# Fitting a nanobody to a DUF695 surface

How do you cover a surface where oily side chains lie among charges and exposed backbone? Burying nonpolar groups pays, but taking water from polar ones costs energy unless they find new partners. That is the problem facing this nanobody, whose target is a DUF695 domain-containing protein from Gammaproteobacteria. However plausible, all structures and binding effects here are computed, not measured.

Target: MPKISISCSNPVKDIEATKLLHKSLGWAVGNASNMLAMGERGFFYTCQLYLNDHMEHDKNIRAIIDFFQSKEIPLTIIEIGDDEEWGSIDPSNLDDIKISEELMLNELNSSGDYSD

Starting nanobody: QLQLQESGPGLVKPSETLSLTCTVSGGPVKLFGIYWGWIRQPPGKGLEWIGHIGYNGFVLYNPSLENRVTISVDTSKNQFSLKLSSVTAADTAVYYCARSEGPQGDYDHRGQGTLVTVSS

Folding the sequences together gives this model.
């Protein structure tokens, strides 16, 4: 049951991206703007997949990827295992735990319907 | 293992600054993906998020408080702190420090709380 965290790869100043975080993810507008401005370290969506709320996370991750792809804004997506904690990660090199947007979508697609 | 303990004055005069410290034991305060926050509960009301600070020192604040609040970390003492300026009776509450994995404020550890009364 992997844990996922998502940020923008670079600092972002974009009103529509701020609105997405506010309306879809529930962030106050100022906090959403500040997280986007922080770039890669401004992780604005953190979850664990394949729990009771998996379908909510599936929907949100797809909405995030779709919006930021349409704006050509690169995302950083990092993944750790069920037994790992975010606090154990060495932040000096995230490359070992980064996954591509394509790999993230393929994982969601190939997992099938969780409710099945 | 991980324990959080609030400390600071229980009584603060109006117009002064409320100052609290949270001592973290059982683990370091500077950790990737970990956020250290303050929440409060005024008498007879629900919990109110104040803000939290991440490992790079970047803070997210409740917009209703952001002009009066400062959250900071002292890694040498393994502590983080809250300063709330210009207090009024409305700031009387039980204050809790807490830990979250990720910025959404899903707190997985919380201190026992400390009552701060704002009164003359």
């Amino acid at each position: 049951m992997p844990k996922i965290s998502i940020s923008c790869s670079n600092p972002v100043k974009d009103i529509e991206a701020t609105k997405l975080l506010h309306k879809s993810l529930g962030w106050a507008v100022g906090n959403a703007s500040n997280m986007l401005a922080m770039g890669e370290r401004g992780f604005f969506y953190t979850c664990q997949l394949y729990l009771n709320d998996h379908m909510e996370h599936d929907k949100n991750i797809r909405a995030i990827i779709d919006f930021f792809q349409s704006k050509e804004i690169p995302l950083t997506i990092i993944e750790i295992g069920d037994d790992e904690e975010w606090g154990s990660i060495d932040p000096s090199n995230l490359d070992d735990i980064k996954i591509s947007e394509e790999l993230m979508l393929n994982e969601l697609n190939s997992s099938g319907d969780y409710s099945d | 293992q991980l324990q959080l303990q609030e400390s600071g004055p229980g009584l603060v005069k109006p117009s002064e600054t409320l100052s609290l410290t949270c001592t973290v034991s059982g683990g370091p305060v500077k950790l990737f993906g970990i956020y250290w926050g303050w929440i409060r509960q005024p008498p007879g009301k629900g919990l109110e998020w104040i803000g939290h600070i991440g490992y790079n020192g970047f803070v997210l604040y409740n917009p209703s408080l952001e002009n009066r609040v400062t959250i900071s970390v002292d890694t040498s003492k393994n502590q983080f702190s809250l300063k709330l300026s210009s207090v009024t009776a409305a700031d009387t509450a039980v204050y809790y420090c807490a830990r979250s994995e990720g910025p959404q404020g899903d707190y997985d550890h919380r201190g026992q709380g400390t009552l701060v009364t704002v009164s003359s």

Numbering is sequential along each chain, without an antibody scheme. Each candidate is made from the template, the best design so far.

## 1. F32M+Y55I+Q104V

Does F32M+Y55I+Q104V compromise binding?

Result: Yes, predicted binding suffers badly. In the template, Phe32 of CDR1 nestles among the target's Phe43, Ile78, Trp86, Ile89, Pro91 and Leu94. Tyr55 of CDR2 hydrogen-bonds to target Arg41, and Gln104 of CDR3 to the backbone of target Thr46. The candidate cannot be placed reliably, and no single mutation can be blamed.

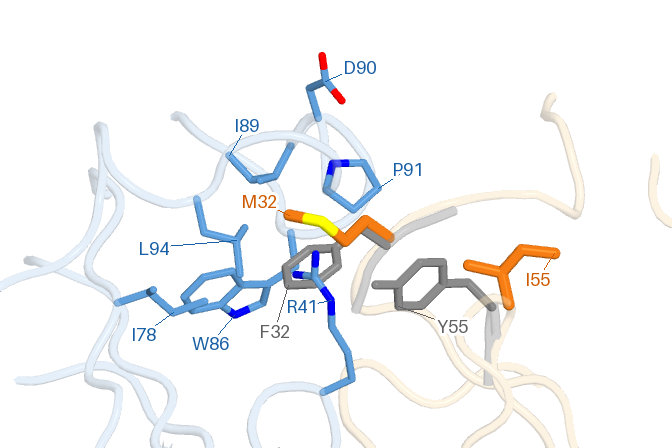
F32M and Y55I overlaid on the template's pose near target Arg41 and Trp86, with old side chains gray, new ones orange and target residues blue. These views use one predicted model apiece and draw its polar contacts as dashes; the discussion ignores those that don't recur across predictions.

## 2. F32K

How does predicted affinity change with F32K?

Result: Predicted affinity falls sharply, and no convincing complex forms. Lysine presumably fails because it offers a charge to the hydrophobic pocket that held the ring.

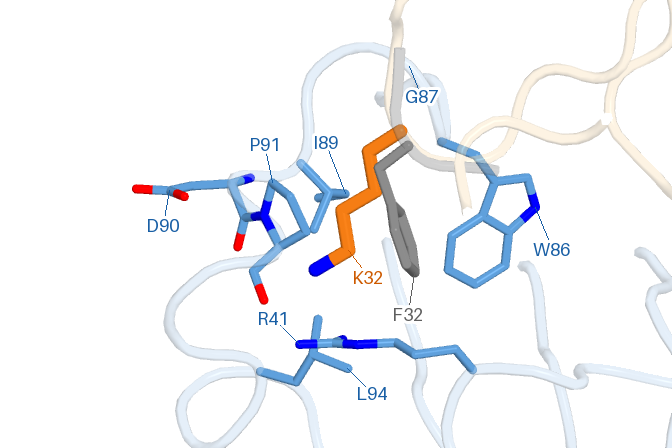
F32K overlaid on the template's pose near target Trp86, Ile89 and Leu94.

## 3. L31I+F32N

Is L31I+F32N neutral for binding?

Result: No, it is predicted to be very detrimental. Binder Leu31 normally rests on target Gly87, but the candidate has no dependable placement. Small, polar asparagine in the oily pocket is the likelier culprit.

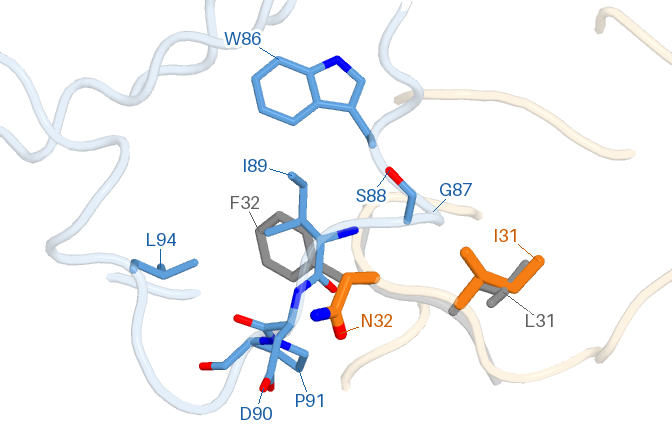
L31I and F32N overlaid on the template's pose near target Trp86, Gly87 and Ile89.

## 4. G33A+E101N

Is G33A+E101N worse at binding than the template?

Result: Yes, far worse in prediction. Binder Gly33 only grazes target Trp86, while Glu101 in CDR3 lies against that tryptophan and hydrogen-bonds to its backbone. Removing the charge might ease repulsion from target Glu85, but the candidate's position is too uncertain to explain the loss.

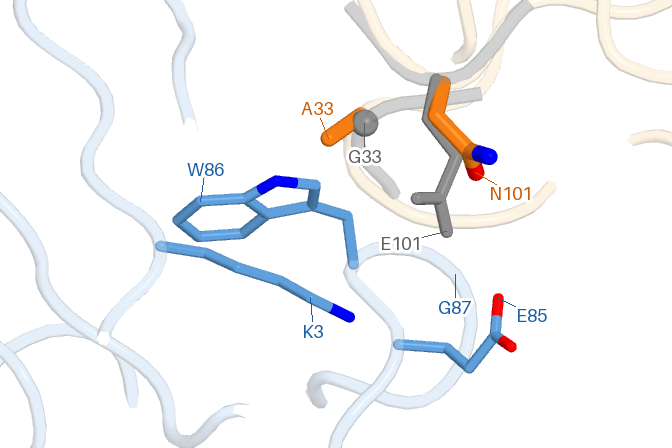
G33A and E101N near target Glu85, Trp86 and Gly87.

## 5. F32M+N56M+F58N

Is F32M+N56M+F58N an improvement over the template?

Result: No, it is a long predicted step backward, with no trustworthy pose. Binder Asn56 only brushes target Arg41, but Phe58 covers target Asn34 and Met38. Losing that ring along with Phe32 probably removes too much nonpolar contact.

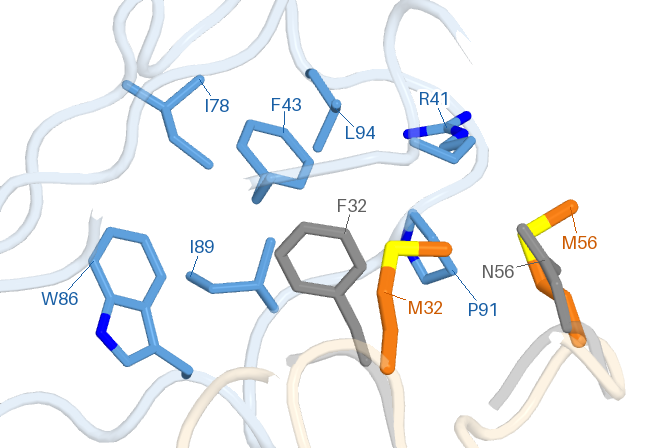
F32M and N56M overlaid on the template's pose near target Arg41, Phe43 and Trp86.

## 6. K30N+I34V+G57D

Does K30N+I34V+G57D compromise binding?

Result: No, predicted binding is about the same. Binder positions 30 and 57 make no lasting contact before or after, which may explain their tolerance. The shorter Val34 scarcely reaches target Gly87, and binder Gln104 stops leaning on target Thr46. The template stays.

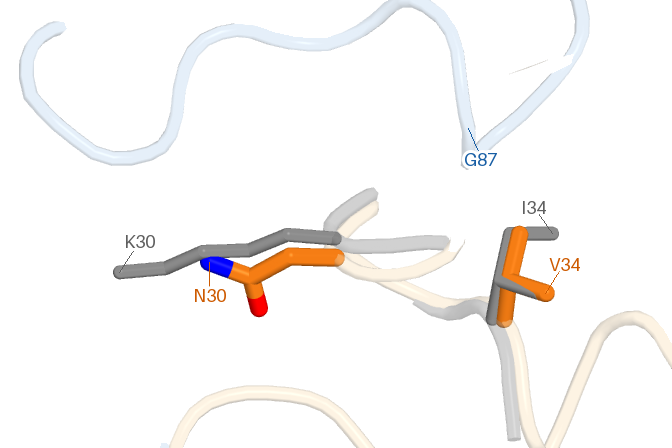
I34V and K30N with target Gly87.

## 7. P103W

What happens to predicted affinity with P103W?

Result: Predicted affinity drops steeply. Pro103 in CDR3 fits against target Trp27 and Phe44, whereas the candidate finds no reliable pose. Tryptophan is probably too bulky for this spot.

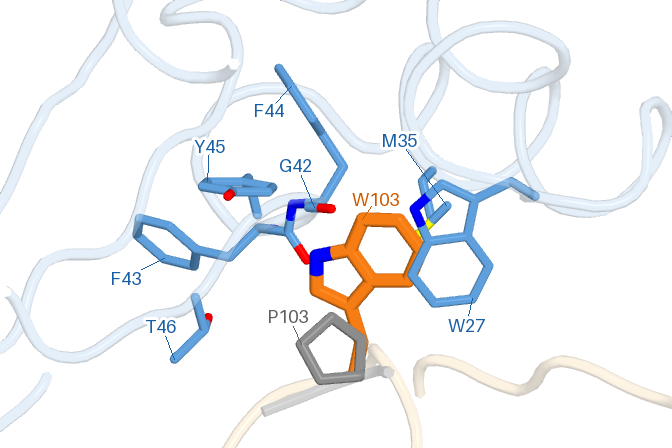
P103W overlaid on the template's pose near target Trp27, Met35 and Phe44.

## 8. F58L+G102L

Is F58L+G102L a neutral change?

Result: No, it is predicted to be beneficial, and this becomes the template. Leu58 keeps the contacts with target Asn34 and Met38 and adds Met35 on the same helix. Leu102 presses on target Thr46, which glycine hardly reached. Binder Asn56 gains a hydrogen bond to target Arg41's backbone, and binder Pro103 trades target Phe44 for Thr46. Closer packing may explain the gain, though neither mutation is tested alone.

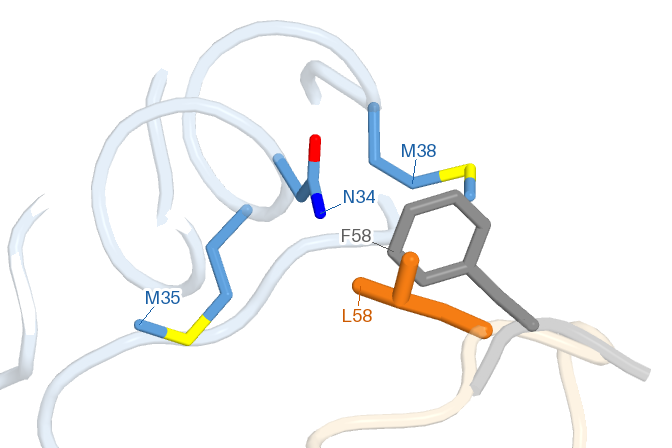
F58L beside target Asn34, Met35 and Met38.

## 9. F32R+L60D

Does F32R+L60D bind worse than the template?

Result: Yes, it is predicted to be much worse, and no credible complex emerges. Leu60 in CDR2 normally sits against target Trp27, Asn31 and Met35. Both mutations bring charge to largely nonpolar patches, where burial is probably costly.

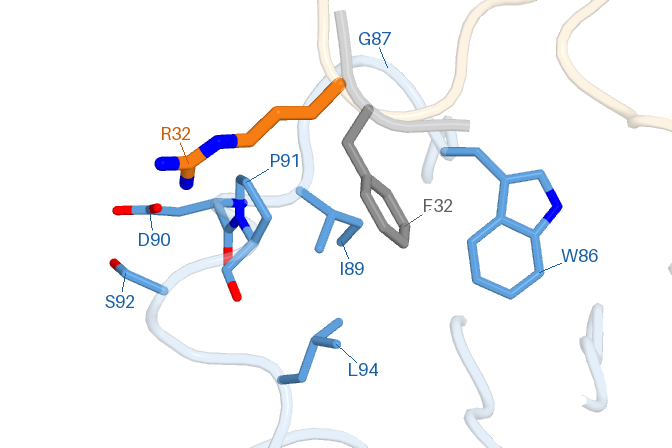
F32R overlaid on the template's pose near target Trp86, Ile89 and Pro91.

## 10. Y55N+L60F+R99Y

Does Y55N+L60F+R99Y improve on the template?

Result: No, modelled binding is far weaker. Here binder Tyr55 rests on target Pro91, and binder Arg99 only skims target Glu85. Shrinking Tyr55 or crowding the Leu60 site could hurt, but without a dependable structure the cause stays open.

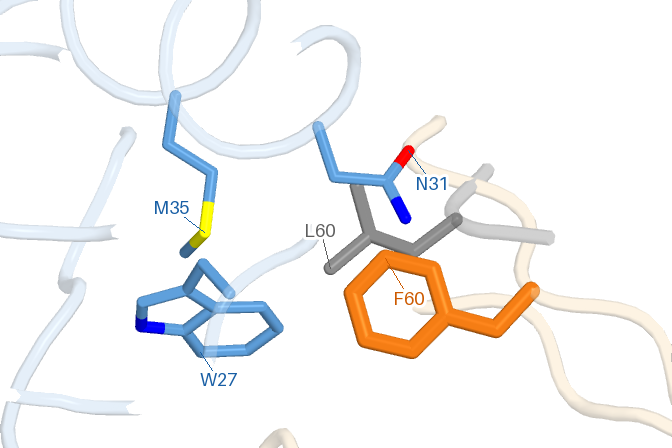
L60F beside target Trp27, Asn31 and Met35.

## 11. L102N

Does L102N compromise binding?

Result: It doesn't; it strengthens predicted binding and is carried forward. Where leucine lay against target Thr46, asparagine hydrogen-bonds to that residue's backbone, although binder Pro103 loses its contact there. A small neutral amide seems to suit this strand's available backbone.

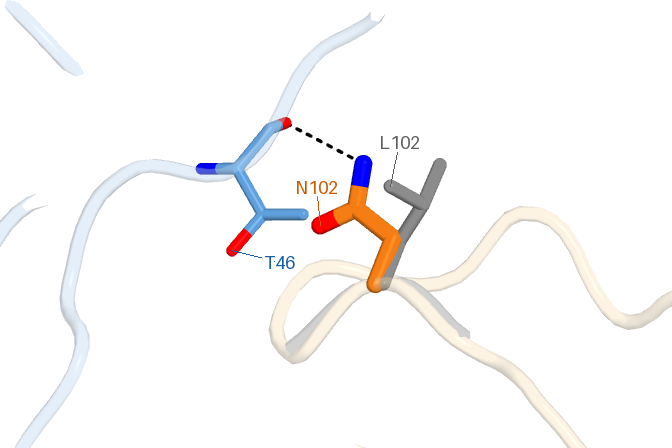
L102N beside target Thr46.

## 12. G33F+N56V+Y61Q

How does predicted affinity respond to G33F+N56V+Y61Q?

Result: Predicted affinity falls a long way. Phe33 reaches target Ser5, Phe43, Ile78 and Trp86, but binder Phe32 loses Ile78, Trp86 and its backbone hydrogen bond to target Gly87. The neighboring rings appear to compete for one pocket. Val56 also gives up the hydrogen bond to target Arg41, while Gln61 preserves the backbone bond to target Asn31.

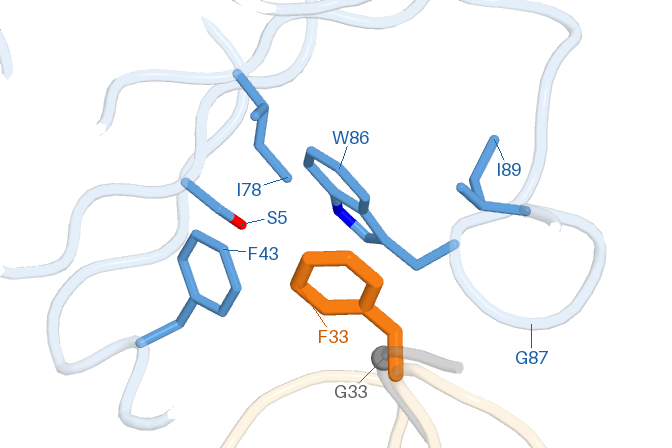
G33F among target Ser5, Phe43, Ile78 and Trp86.

## 13. G33L+Y61H+P103A

Is G33L+Y61H+P103A neutral as far as binding goes?

Result: No, predicted binding improves, and all three mutations enter the template. Leu33 meets target Phe43 and Trp86 without dislodging binder Phe32. Ala103 keeps target Trp27 and adds Met35, while His61 retains the backbone bond to target Asn31. Binder Tyr55 shifts from target Pro91 to Arg41, and binder Glu101 and Asn102 lose their hydrogen bonds to the target's backbone. Added nonpolar contact plausibly outweighs those losses, but the credit cannot be divided.

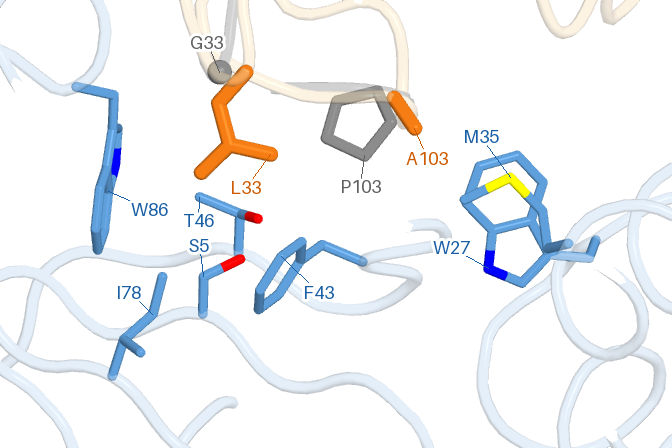
G33L and P103A with target Trp27, Met35, Phe43 and Trp86.

## 14. F32W+L60S+E101K

Is F32W+L60S+E101K a poorer binder than the template?

Result: Yes, far poorer in prediction, with no reliable placement. Lysine might complement target Glu85, but tryptophan may overfill the Phe32 pocket, and serine offers little to cover target Trp27 and Met35.

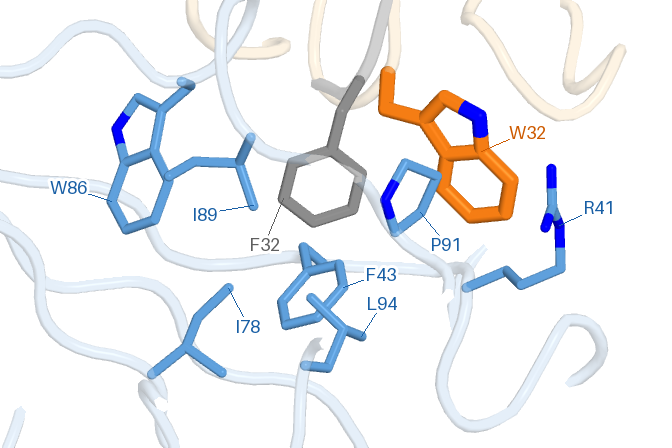
F32W overlaid on the template's pose near target Phe43, Ile78 and Trp86.

## 15. H61L

Is H61L an improvement?

Result: No, predicted binding is on par, so His61 stays. Both residues hydrogen-bond to target Asn31 through their own backbone, as tyrosine and glutamine do. That probably explains why this swap matters so little.

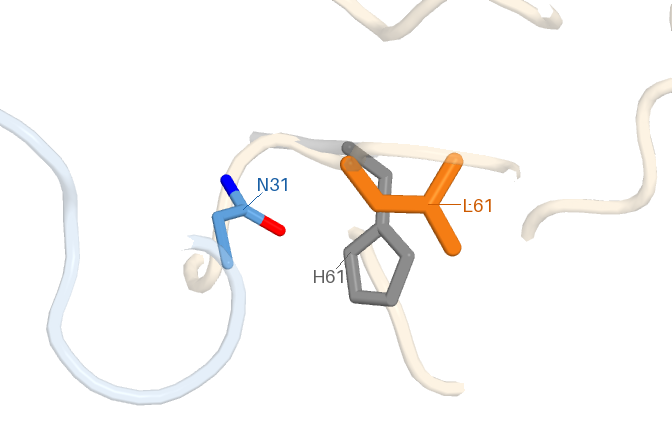
H61L beside target Asn31.

## 16. L31F+L58Y+N102D

Does L31F+L58Y+N102D compromise binding?

Result: Yes, predicted binding is severely compromised. Phe31 still lies on target Gly87, but Tyr58 loses target Asn34, and Asp102 nearly lets go of target Thr46, against which Asn102 rests. Binder Tyr55, Asn56 and Pro63 also lose packing. Extra bulk against the helix and a charge beside the strand are both plausible causes.

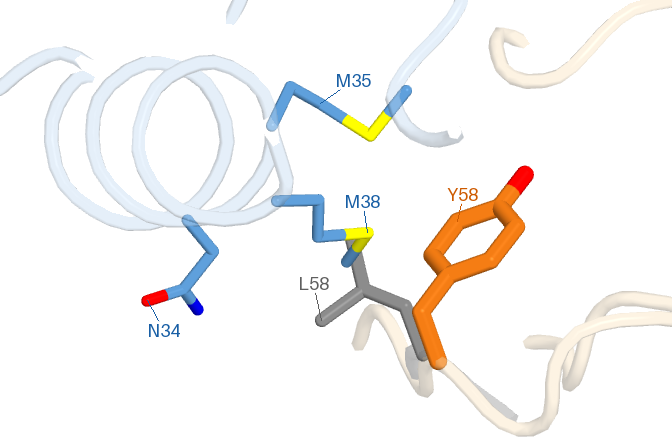
L58Y beside target Asn34, Met35 and Met38.

## 17. N56L+A103Q

What does N56L+A103Q do to predicted affinity?

Result: Predicted affinity falls. Gln103 keeps alanine's contacts and adds a hydrogen bond to target Phe43's backbone. Leu56 touches target Met38 and Arg41, but binder positions 55 and 56 both lose their hydrogen bonds to Arg41's backbone. The new bond apparently does not repay that loss.

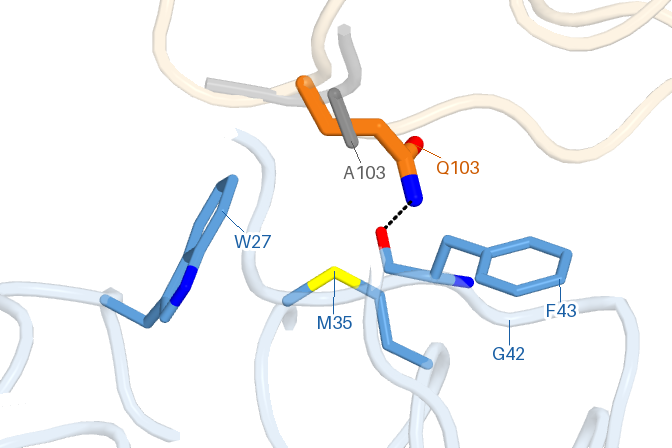
A103Q near target Trp27, Met35 and Phe43.

## What does this target want?

The best design is candidate 13, which carries G33L+F58L+Y61H+G102N+P103A relative to the start. Its predicted binding is far better than the start's, and its interface is modelled with confidence.

Final nanobody: QLQLQESGPGLVKPSETLSLTCTVSGGPVKLFLIYWGWIRQPPGKGLEWIGHIGYNGLVLHNPSLENRVTISVDTSKNQFSLKLSSVTAADTAVYYCARSENAQGDYDHRGQGTLVTVSS

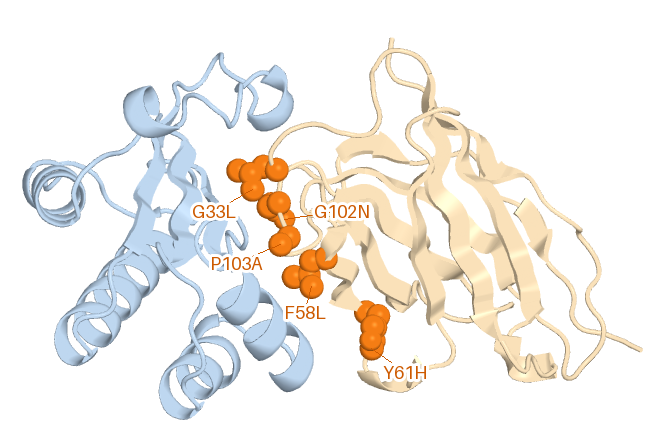
The final complex, with the target pale blue, the binder pale orange and side chains that differ from the start as orange spheres.

The predictions favor phenylalanine at binder position 32, seated in the hydrophobic pocket around target Trp86, with leucine beside it at 33. They favor leucines at 58 and 60 against the target's methionine-bearing helix, and a compact residue at 103 against target Trp27.

Where the target offers backbone, neutral polar binder residues are preferred: Tyr55 and Asn56 at target Arg41, and Asn102 and Gln104 at target Thr46. Binder positions 30, 57 and 61 appear tolerant.

The predictions argue against lysine at 32 and tryptophan at 103, each tested alone. Less directly, combined mutations warn against any other replacement of Phe32, a competing ring at 33, small polar or charged residues at 58 and 60, and a nonpolar replacement for Asn56.